Engineering an antibody Fv against an actinomycete SCP domain

The surface covered by this antibody Fv is built mostly from loops of its target, an SCP domain-containing protein from Actinomycetes. These loops present tyrosine and phenylalanine rings among small and polar residues, and parts of the helices and strands complete the site.

Target sequence: MNSQRSKAGCRAVRANSALQTAAQRHSADMAAKDYFSHTSKDGRTFADRIRAAGYRGSTIGENIAAGQSTASAVMRSWMASSGHRANILNCSFTALGVGHATGGSYGHYWTQDFGG

Starting design: VH: EVQLLESGGGLVQPGGSLRLSCAASGFPVSSDRMSWVRQAPGKGLEWVSSISPGNGKTYYADSVKGRFTISRDNSKNTLYLQMNSLRAEDTAVYYCARIVLSFDSNPTNQPVWGQGTTVTVSS VL: QAVLTQPASLSASPGASASLTCTLRSGISVSDNIIYWYQQKPGSPPQYLLRYNDDSHKQQGSGVPSRFSGSKDASANAGILLISGLQSEDEADYYCMILPKSRDVFGGGTKLTVL

Co-folded model of the target and the binder:
């Protein structure tokens, strides 16, 4: 992650416990309830999840992925997608949380939550 | 180039057995969900069985559970369907399919179907 | 009740658009599922067209013209395959698929006729 950001001239993001909690909860929920969406089954958006986990920043973003079995595979997929890449290379972000869960129909569920 | 080629179909009596093979090229057979899907004459597509990438967990349609076994041989890059206790209603073209679960920009990372192999169960 | 329902047939004129629906049964949300689309011409195996989850998670099959596109109608609980600028070679059977509980589930297929 931060290697790609450095190549784009962005400062490194730092791990944030609230974003980590939100990201991990979402990955686990997608795996357990067998769905793939930025919107939780109870209707909460990623912003709602991030706020519920205690993150206060107003600049936020989220990437999700399903199916990739390794972190390096998911990063390649995200960097190859313009929308996902835009989040990773957004220099306004300073904080990151990452979630990964196994299960469900797609086998692996990944979440990146960003904050600025 | 990604390709799938089925073989092993034929005419068999009820109660008989066949083993279908699906030779994969252009990708490791263990890297993706692989499925057998059949199509009876004049009918739609019916899922038969799948094997998950990596760990190889297997799944079966209720209509074939206990009679059919999906497997793969990674060293031969080949998917198999062992069909036992065959019935007339198993008569169909059997397709091997690669089901890609993830998204990426690699043009070879997409679902692919084989040409099919015909199984006829008739006395 | 079938997991996926597709109309059995649909007709449209050359140059027009066809909107092929794939409706999920109550209890399975279109919002939660990647929708795969396949085309099958007589005597041939199915061929992959595209898959769609949302604008950030979609893939056009290699060689599939851009006039084929996927979307979702959440109010109808349906996946949509849109074929614009219909051509005679688009006459085929079209199947949708989802992967609930690690099973491949196909719709019954729609026969598209271009008249």
């Amino acid at each position: 992650m931060n290697s790609q950001r450095s190549k784009a001239g962005c400062r490194a993001v730092r791990a944030n416990s609230a974003l980590q909690t939100a990201a991990q909860r979402h990955s686990a929920d997608m795996a357990a309830k067998d769905y793939f969406s930025h919107t939780s089954k109870d209707g909460r958006t990623f912003a709602d999840r991030i706020r519920a986990a205690g993150y206060r920043g107003s600049t936020i973003g989220e990437n999700i992925a399903a199916g990739q079995s390794t972190a390096s595979a998911v990063m390649r997929s995200w960097m190859a997608s313009s929308g996902h890449r835009a989040n990773i290379l957004n220099c306004s972000f300073t904080a990151l949380g990452v979630g990964h869960a196994t299960g469900g129909s797609y086998g692996h569920y990944w979440t990146q939550d960003f904050g600025g | 180039e990604v390709q799938l080629l089925e073989s092993g179909g034929g005419l068999v009596q009820p109660g008989g057995s066949l083993r279908l093979s699906c030779a994969a090229s252009g990708f490791p057979v263990s890297s993706d969900r692989m499925s057998w899907v059949r199509q009876a004459p004049g009918k739609g597509l019916e899922w038969v069985s799948s094997i998950s990438p990596g760990n190889g967990k297997t799944y079966y349609a209720d209509s074939v559970k206990g009679r059919f076994t999906i497997s793969r041989d990674n060293s031969k890059n080949t998917l198999y369907l062992q069909m036992n206790s065959l019935r007339a209603e198993d008569t169909a073209v059997y397709y091997c399919a690669r089901i890609v679960l993830s998204f990426d920009s690699n043009p070879t990372n997409q679902p692919v179907w084989g040409q099919g192999t015909t199984v006829t169960v008739s006395s | 009740q079938a997991v996926l329902t597709q109309p059995a047939s649909l007709s449209a004129s050359p140059g027009a658009s066809a909107s092929l629906t794939c409706t999920l049964r109550s209890g399975i949300s279109v919002s939660d599922n990647i929708i795969y689309w396949y085309q099958q011409k007589p005597g041939s195996p199915p061929q992959y067209l595209l898959r769609y989850n949302d604008d950030s998670h979609k893939q056009q099959g290699s060689g599939v013209p851009s006039r084929f596109s996927g979307s979702k109608d959440a109010s109808a609980n349906a996946g949509i395959l849109l074929i614009s600028g219909l051509q005679s070679e688009d006459e085929a059977d079209y199947y949708c698929m989802i992967l609930p509980k690690s099973r491949d589930v196909f719709g019954g297929g729609t026969k598209l006729t271009v008249l």

Residues are numbered sequentially along each chain, not by an antibody scheme, and binder positions are marked VH or VL. At the start, CDR-H3 meets target Gly67, Gln68, Ser77 and Tyr106, while CDR-L1 reaches target Tyr35, Lys41 and Tyr106. CDR-L2 covers target Phe36, Ile64 and His84, and CDR-L3 lies along target Asp34, Ser105 and Tyr106.

All structures and outcomes here come from computational prediction and scoring, and none has been confirmed by experiment. Each design adds one mutation to the running best, initially the starting design, and is compared with it.

1. VL Asp32Thr gives a predicted loss. In CDR-L1, the aspartate rests against target Tyr35 and forms a salt bridge with target Lys41. With threonine, the Fv cannot be placed reliably on the target, so its new contacts are unknown. A short side chain that branches next to the backbone may be unable to replace what aspartate provides.

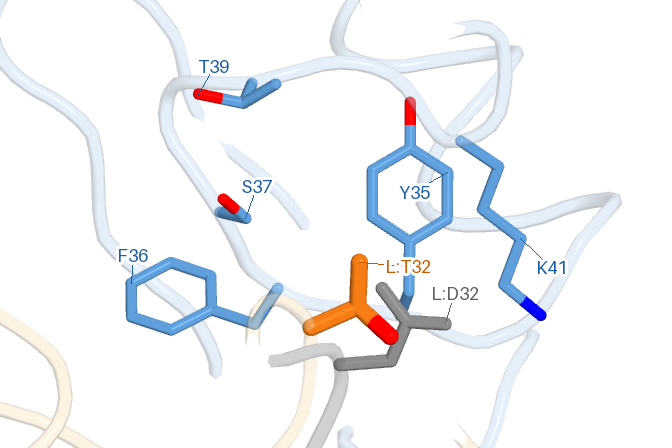
VL Asp32Thr is shown with the old side chain in gray, the new one in orange, and target residues including Tyr35 and Lys41 in blue. The close-ups each come from a single predicted structure, whose polar contacts are dashed; a bond that most other predictions lack is treated as absent in the text.

2. With VL Asp32Leu, predicted affinity decreases sharply. Leucine offers a bulky, forked hydrocarbon where the carboxylate meets target Tyr35 and Lys41, and the modelled complex becomes uncertain. Its shape may suit this loop poorly, and hydrophobicity alone appears insufficient here. The starting design remains the running best.

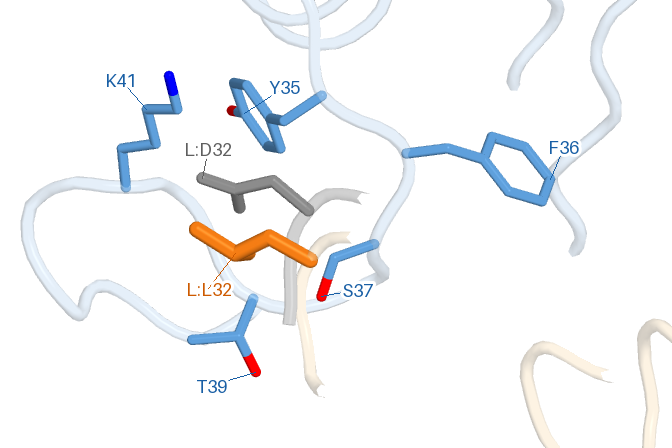
VL Asp32Leu appears beside target Tyr35, Phe36, Ser37, Thr39 and Lys41.

3. VL Ser102Gly is expected to hurt badly. This CDR-L3 serine hydrogen-bonds through its backbone to target Ser105. Glycine retains the necessary backbone atoms, yet no dependable binding arrangement emerges. One possible reason is that its added flexibility loosens the loop that presents them.

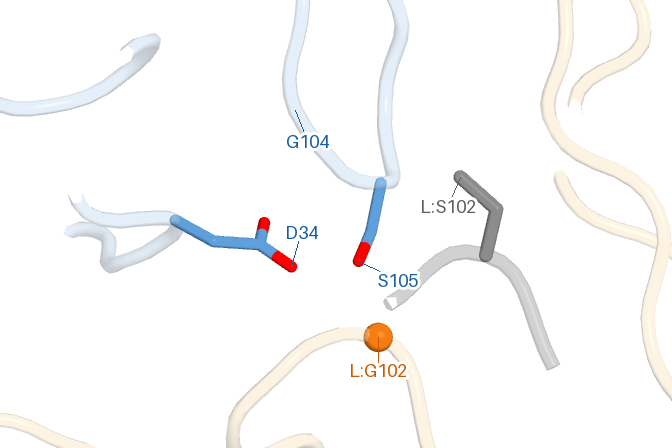
VL Ser102Gly is drawn with target Asp34, Gly104 and Ser105.

4. VH Ser102Phe is far inferior by the score. The serine, in CDR-H3, fits against target Gly67 and Gln68, and packing on a glycine means approaching the target's main chain closely. A phenyl ring probably lacks room there, although the mutant complex is too uncertain to show a clash.

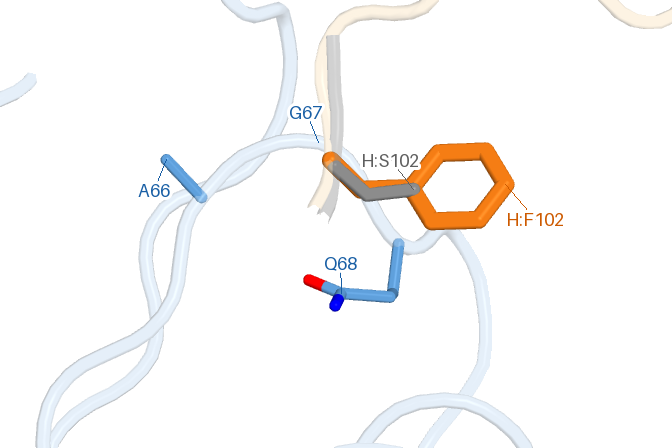
VH Ser102Phe is shown near target Ala66, Gly67 and Gln68.

5. VL Ser102Thr is predicted to weaken binding. Threonine keeps the hydroxyl and adds a methyl group, but without a trustworthy structure the fate of the backbone bond to target Ser105 is unknown. Taken with the glycine result, this suggests that the loop prefers a residue that is neither very flexible nor β-branched.

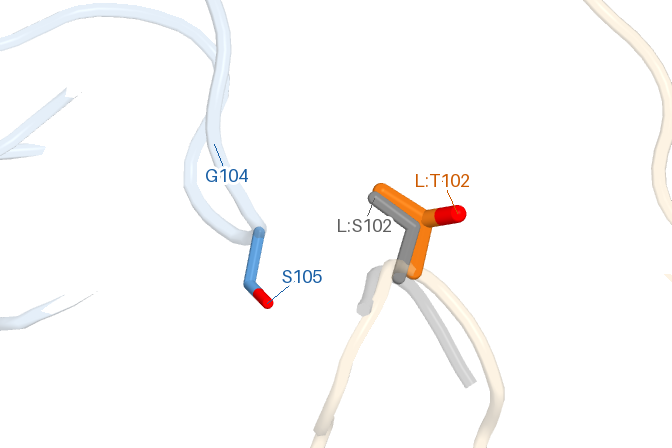
VL Ser102Thr appears with target Gly104 and Ser105.

6. For VH Phe103Tyr, predicted affinity decreases. This CDR-H3 residue uses its backbone to hydrogen-bond to target Ser77, in a helix. Tyrosine could in principle do the same, yet the position of the mutant Fv is unresolved. The known contact does not explain the cost of the extra hydroxyl.

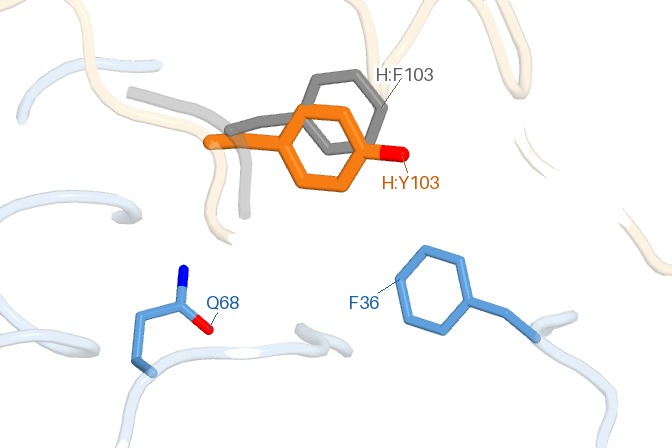
VH Phe103Tyr is drawn alongside target Phe36 and Gln68.

7. VH Ser102Leu brings a large predicted loss. The serine's fit against target Gly67 and Gln68 again gives way to an unreliable model. Because aliphatic and aromatic replacements fare similarly, size is the likely problem, and serine stays.

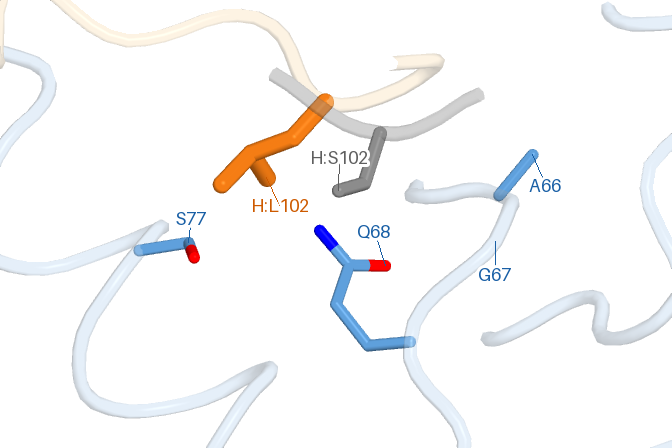
VH Ser102Leu is shown with target Ala66, Gly67, Gln68 and Ser77.

8. VL Ile34Val is inferior by the score. The CDR-L1 isoleucine lies against target Tyr106 and also makes a backbone hydrogen bond to it. Valine is one carbon smaller and may reach the ring less well, though no firm placement is available to check this. The running best is still the starting design.

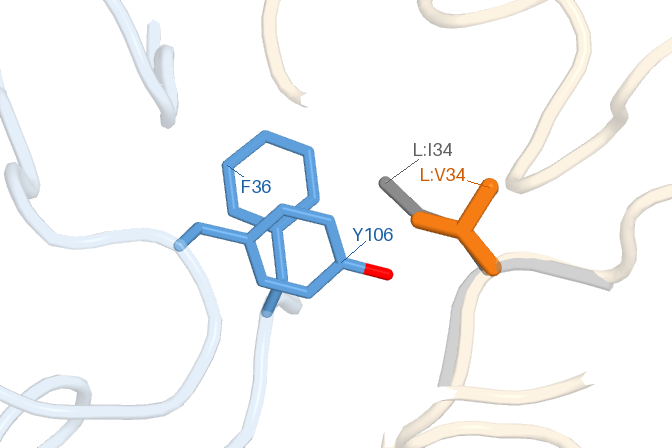
VL Ile34Val appears near target Phe36 and Tyr106.

9. VL Asp32Met is predicted to strengthen binding greatly. The salt bridge disappears, but methionine keeps the contact with target Tyr35, packs against target Ser37 and Lys41, and forms a backbone-to-backbone hydrogen bond with target Phe36. Nearby, VL Ile34 loses its backbone bond to target Tyr106. A long, flexible, unbranched side chain can apparently settle along this loop as threonine and leucine cannot, more than repaying the lost charge pair. This design becomes the running best.

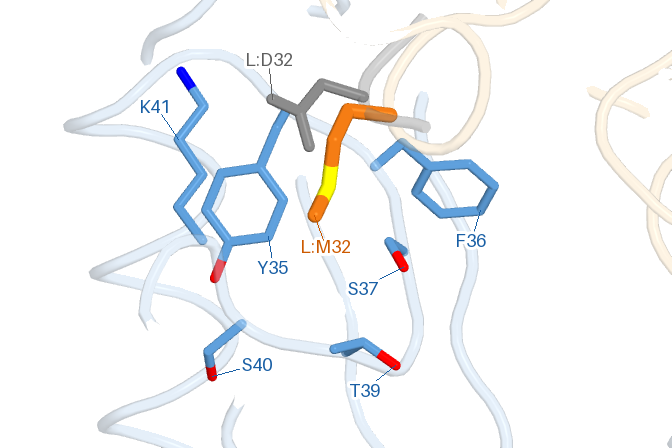
VL Asp32Met is drawn among target residues including Tyr35, Phe36, Ser37 and Lys41.

10. VL Ser56His leaves predicted affinity essentially unchanged. In the running best, this CDR-L2 serine touches target His84, whereas histidine leans on the adjacent target Gly83. One helix contact seems to be traded for another of similar value, and the mutation is not kept.

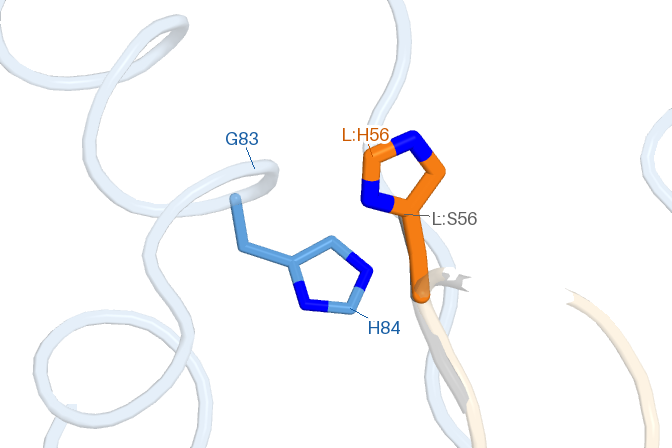
VL Ser56His is shown beside target Gly83 and His84.

11. VL Ser56Asp yields a predicted gain. Like serine, aspartate sits against target His84, so the contacts alone do not account for the difference. A carboxylate may complement the imidazole electrostatically, although no new hydrogen bond or salt bridge is modelled. VL Asp56 joins VL Met32 in the running best.

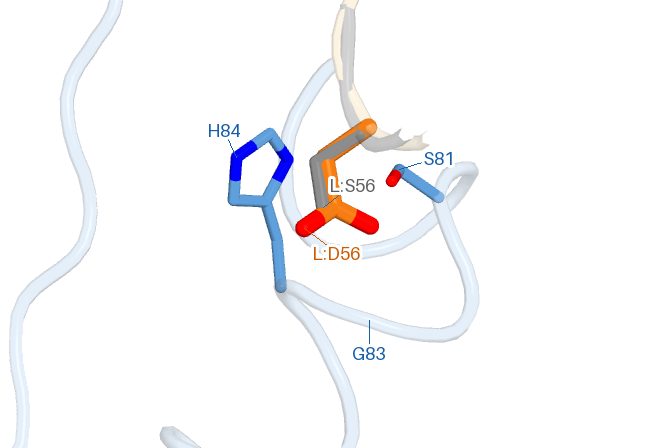
VL Ser56Asp appears with target Ser81, Gly83 and His84.

12. VL Leu99Phe is expected to hurt. In CDR-L3, phenylalanine preserves leucine's backbone hydrogen bond to target Ser105 and its packing against target Tyr106, and it adds packing against target Ser105. More contact need not mean a better fit, since the rigid ring may crowd this loop. Leucine is retained.

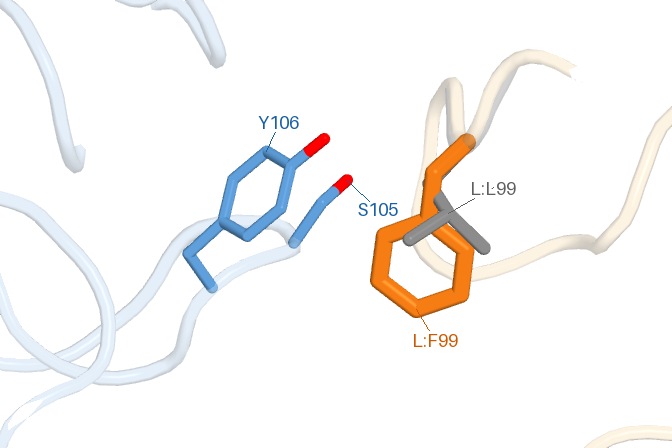
VL Leu99Phe is drawn with target Ser105 and Tyr106.

13. VL Ser31Gly is about neutral by the score. Serine and glycine at this CDR-L1 position both merely graze target Phe36 and Ser37, which suggests that the side chain contributes little. The running best keeps its serine.

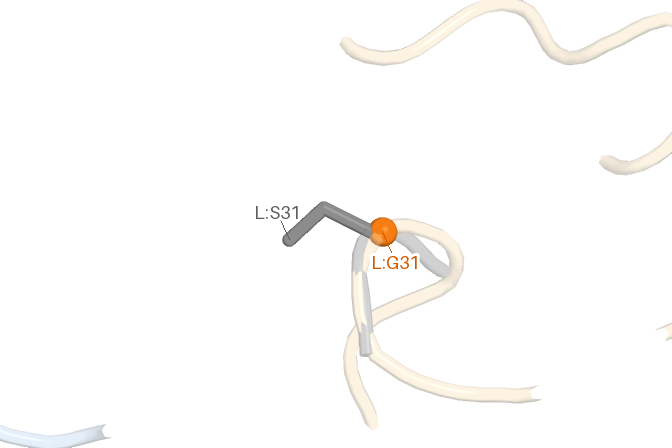
VL Ser31Gly is shown with no target residue close enough to be drawn.

14. With VL Pro100Glu, predicted affinity increases. Either residue at this CDR-L3 position makes only glancing contact with target Asp34 and Ser105, and the neighboring VL Leu99 loses its backbone bond to target Ser105. These contacts do not explain the gain, though removing proline's ring may let the loop relax. The mutation is carried forward.

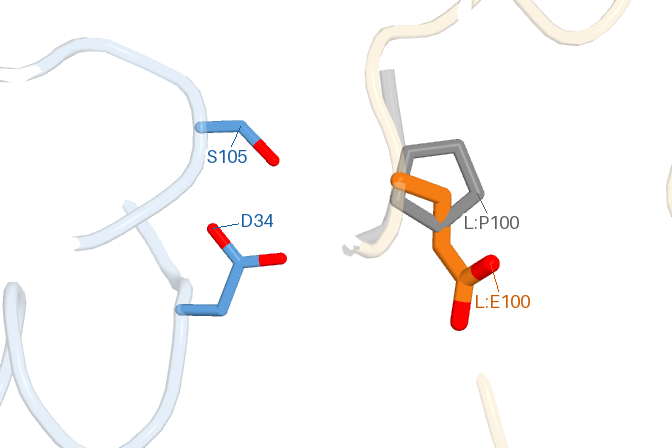
VL Pro100Glu appears near target Asp34 and Ser105.

The best design overall is VL Asp32Met/Ser56Asp/Pro100Glu, with VH unchanged. It is far superior to the start by the score, and its interface is predicted with confidence.

Final design: VH: EVQLLESGGGLVQPGGSLRLSCAASGFPVSSDRMSWVRQAPGKGLEWVSSISPGNGKTYYADSVKGRFTISRDNSKNTLYLQMNSLRAEDTAVYYCARIVLSFDSNPTNQPVWGQGTTVTVSS VL: QAVLTQPASLSASPGASASLTCTLRSGISVSMNIIYWYQQKPGSPPQYLLRYNDDDHKQQGSGVPSRFSGSKDASANAGILLISGLQSEDEADYYCMILEKSRDVFGGGTKLTVL

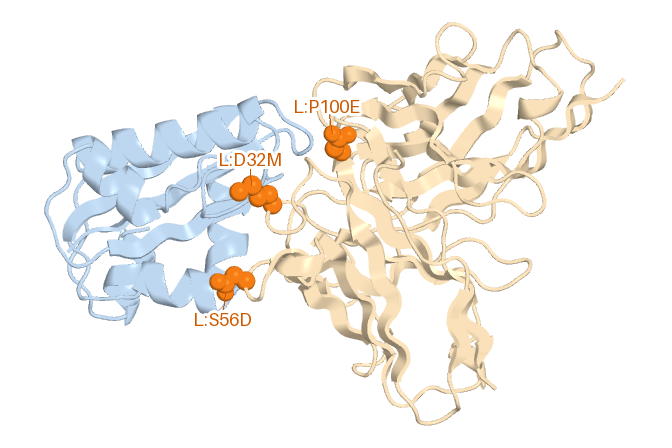
The whole final complex shows the target in pale blue and the binder in pale orange, with the side chains of VL Asp32Met/Ser56Asp/Pro100Glu as orange spheres.

The predictions favor a binder that packs around the target's aromatic residues. VH Leu101, VL Ile34 and VL Leu99 gather on target Tyr106, while VL Ile34, Asn53 and His57 cover target Phe36. VL His57 also packs against target Ile64 and His84, hydrogen-bonding to the backbone of the former and to the latter. Binder backbone supplies further hydrogen bonds, from VH Phe103 to target Ser77, from VL Lys101 to target Asp34 and Ser105, and from VL Ser102 to target Ser105.

Among the side chains tried, the largest predicted benefit comes from flexible, unbranched methionine at VL 32, with further gains from aspartate at VL 56 and glutamate at VL 100. The predictions prefer a small serine at position 102 of both chains, isoleucine at VL 34, leucine at VL 99 and phenylalanine at VH 103. They disfavor threonine or leucine at VL 32, bulk at VH 102, glycine or threonine at VL 102, the smaller valine at VL 34, a phenyl ring at VL 99 and an added hydroxyl at VH 103.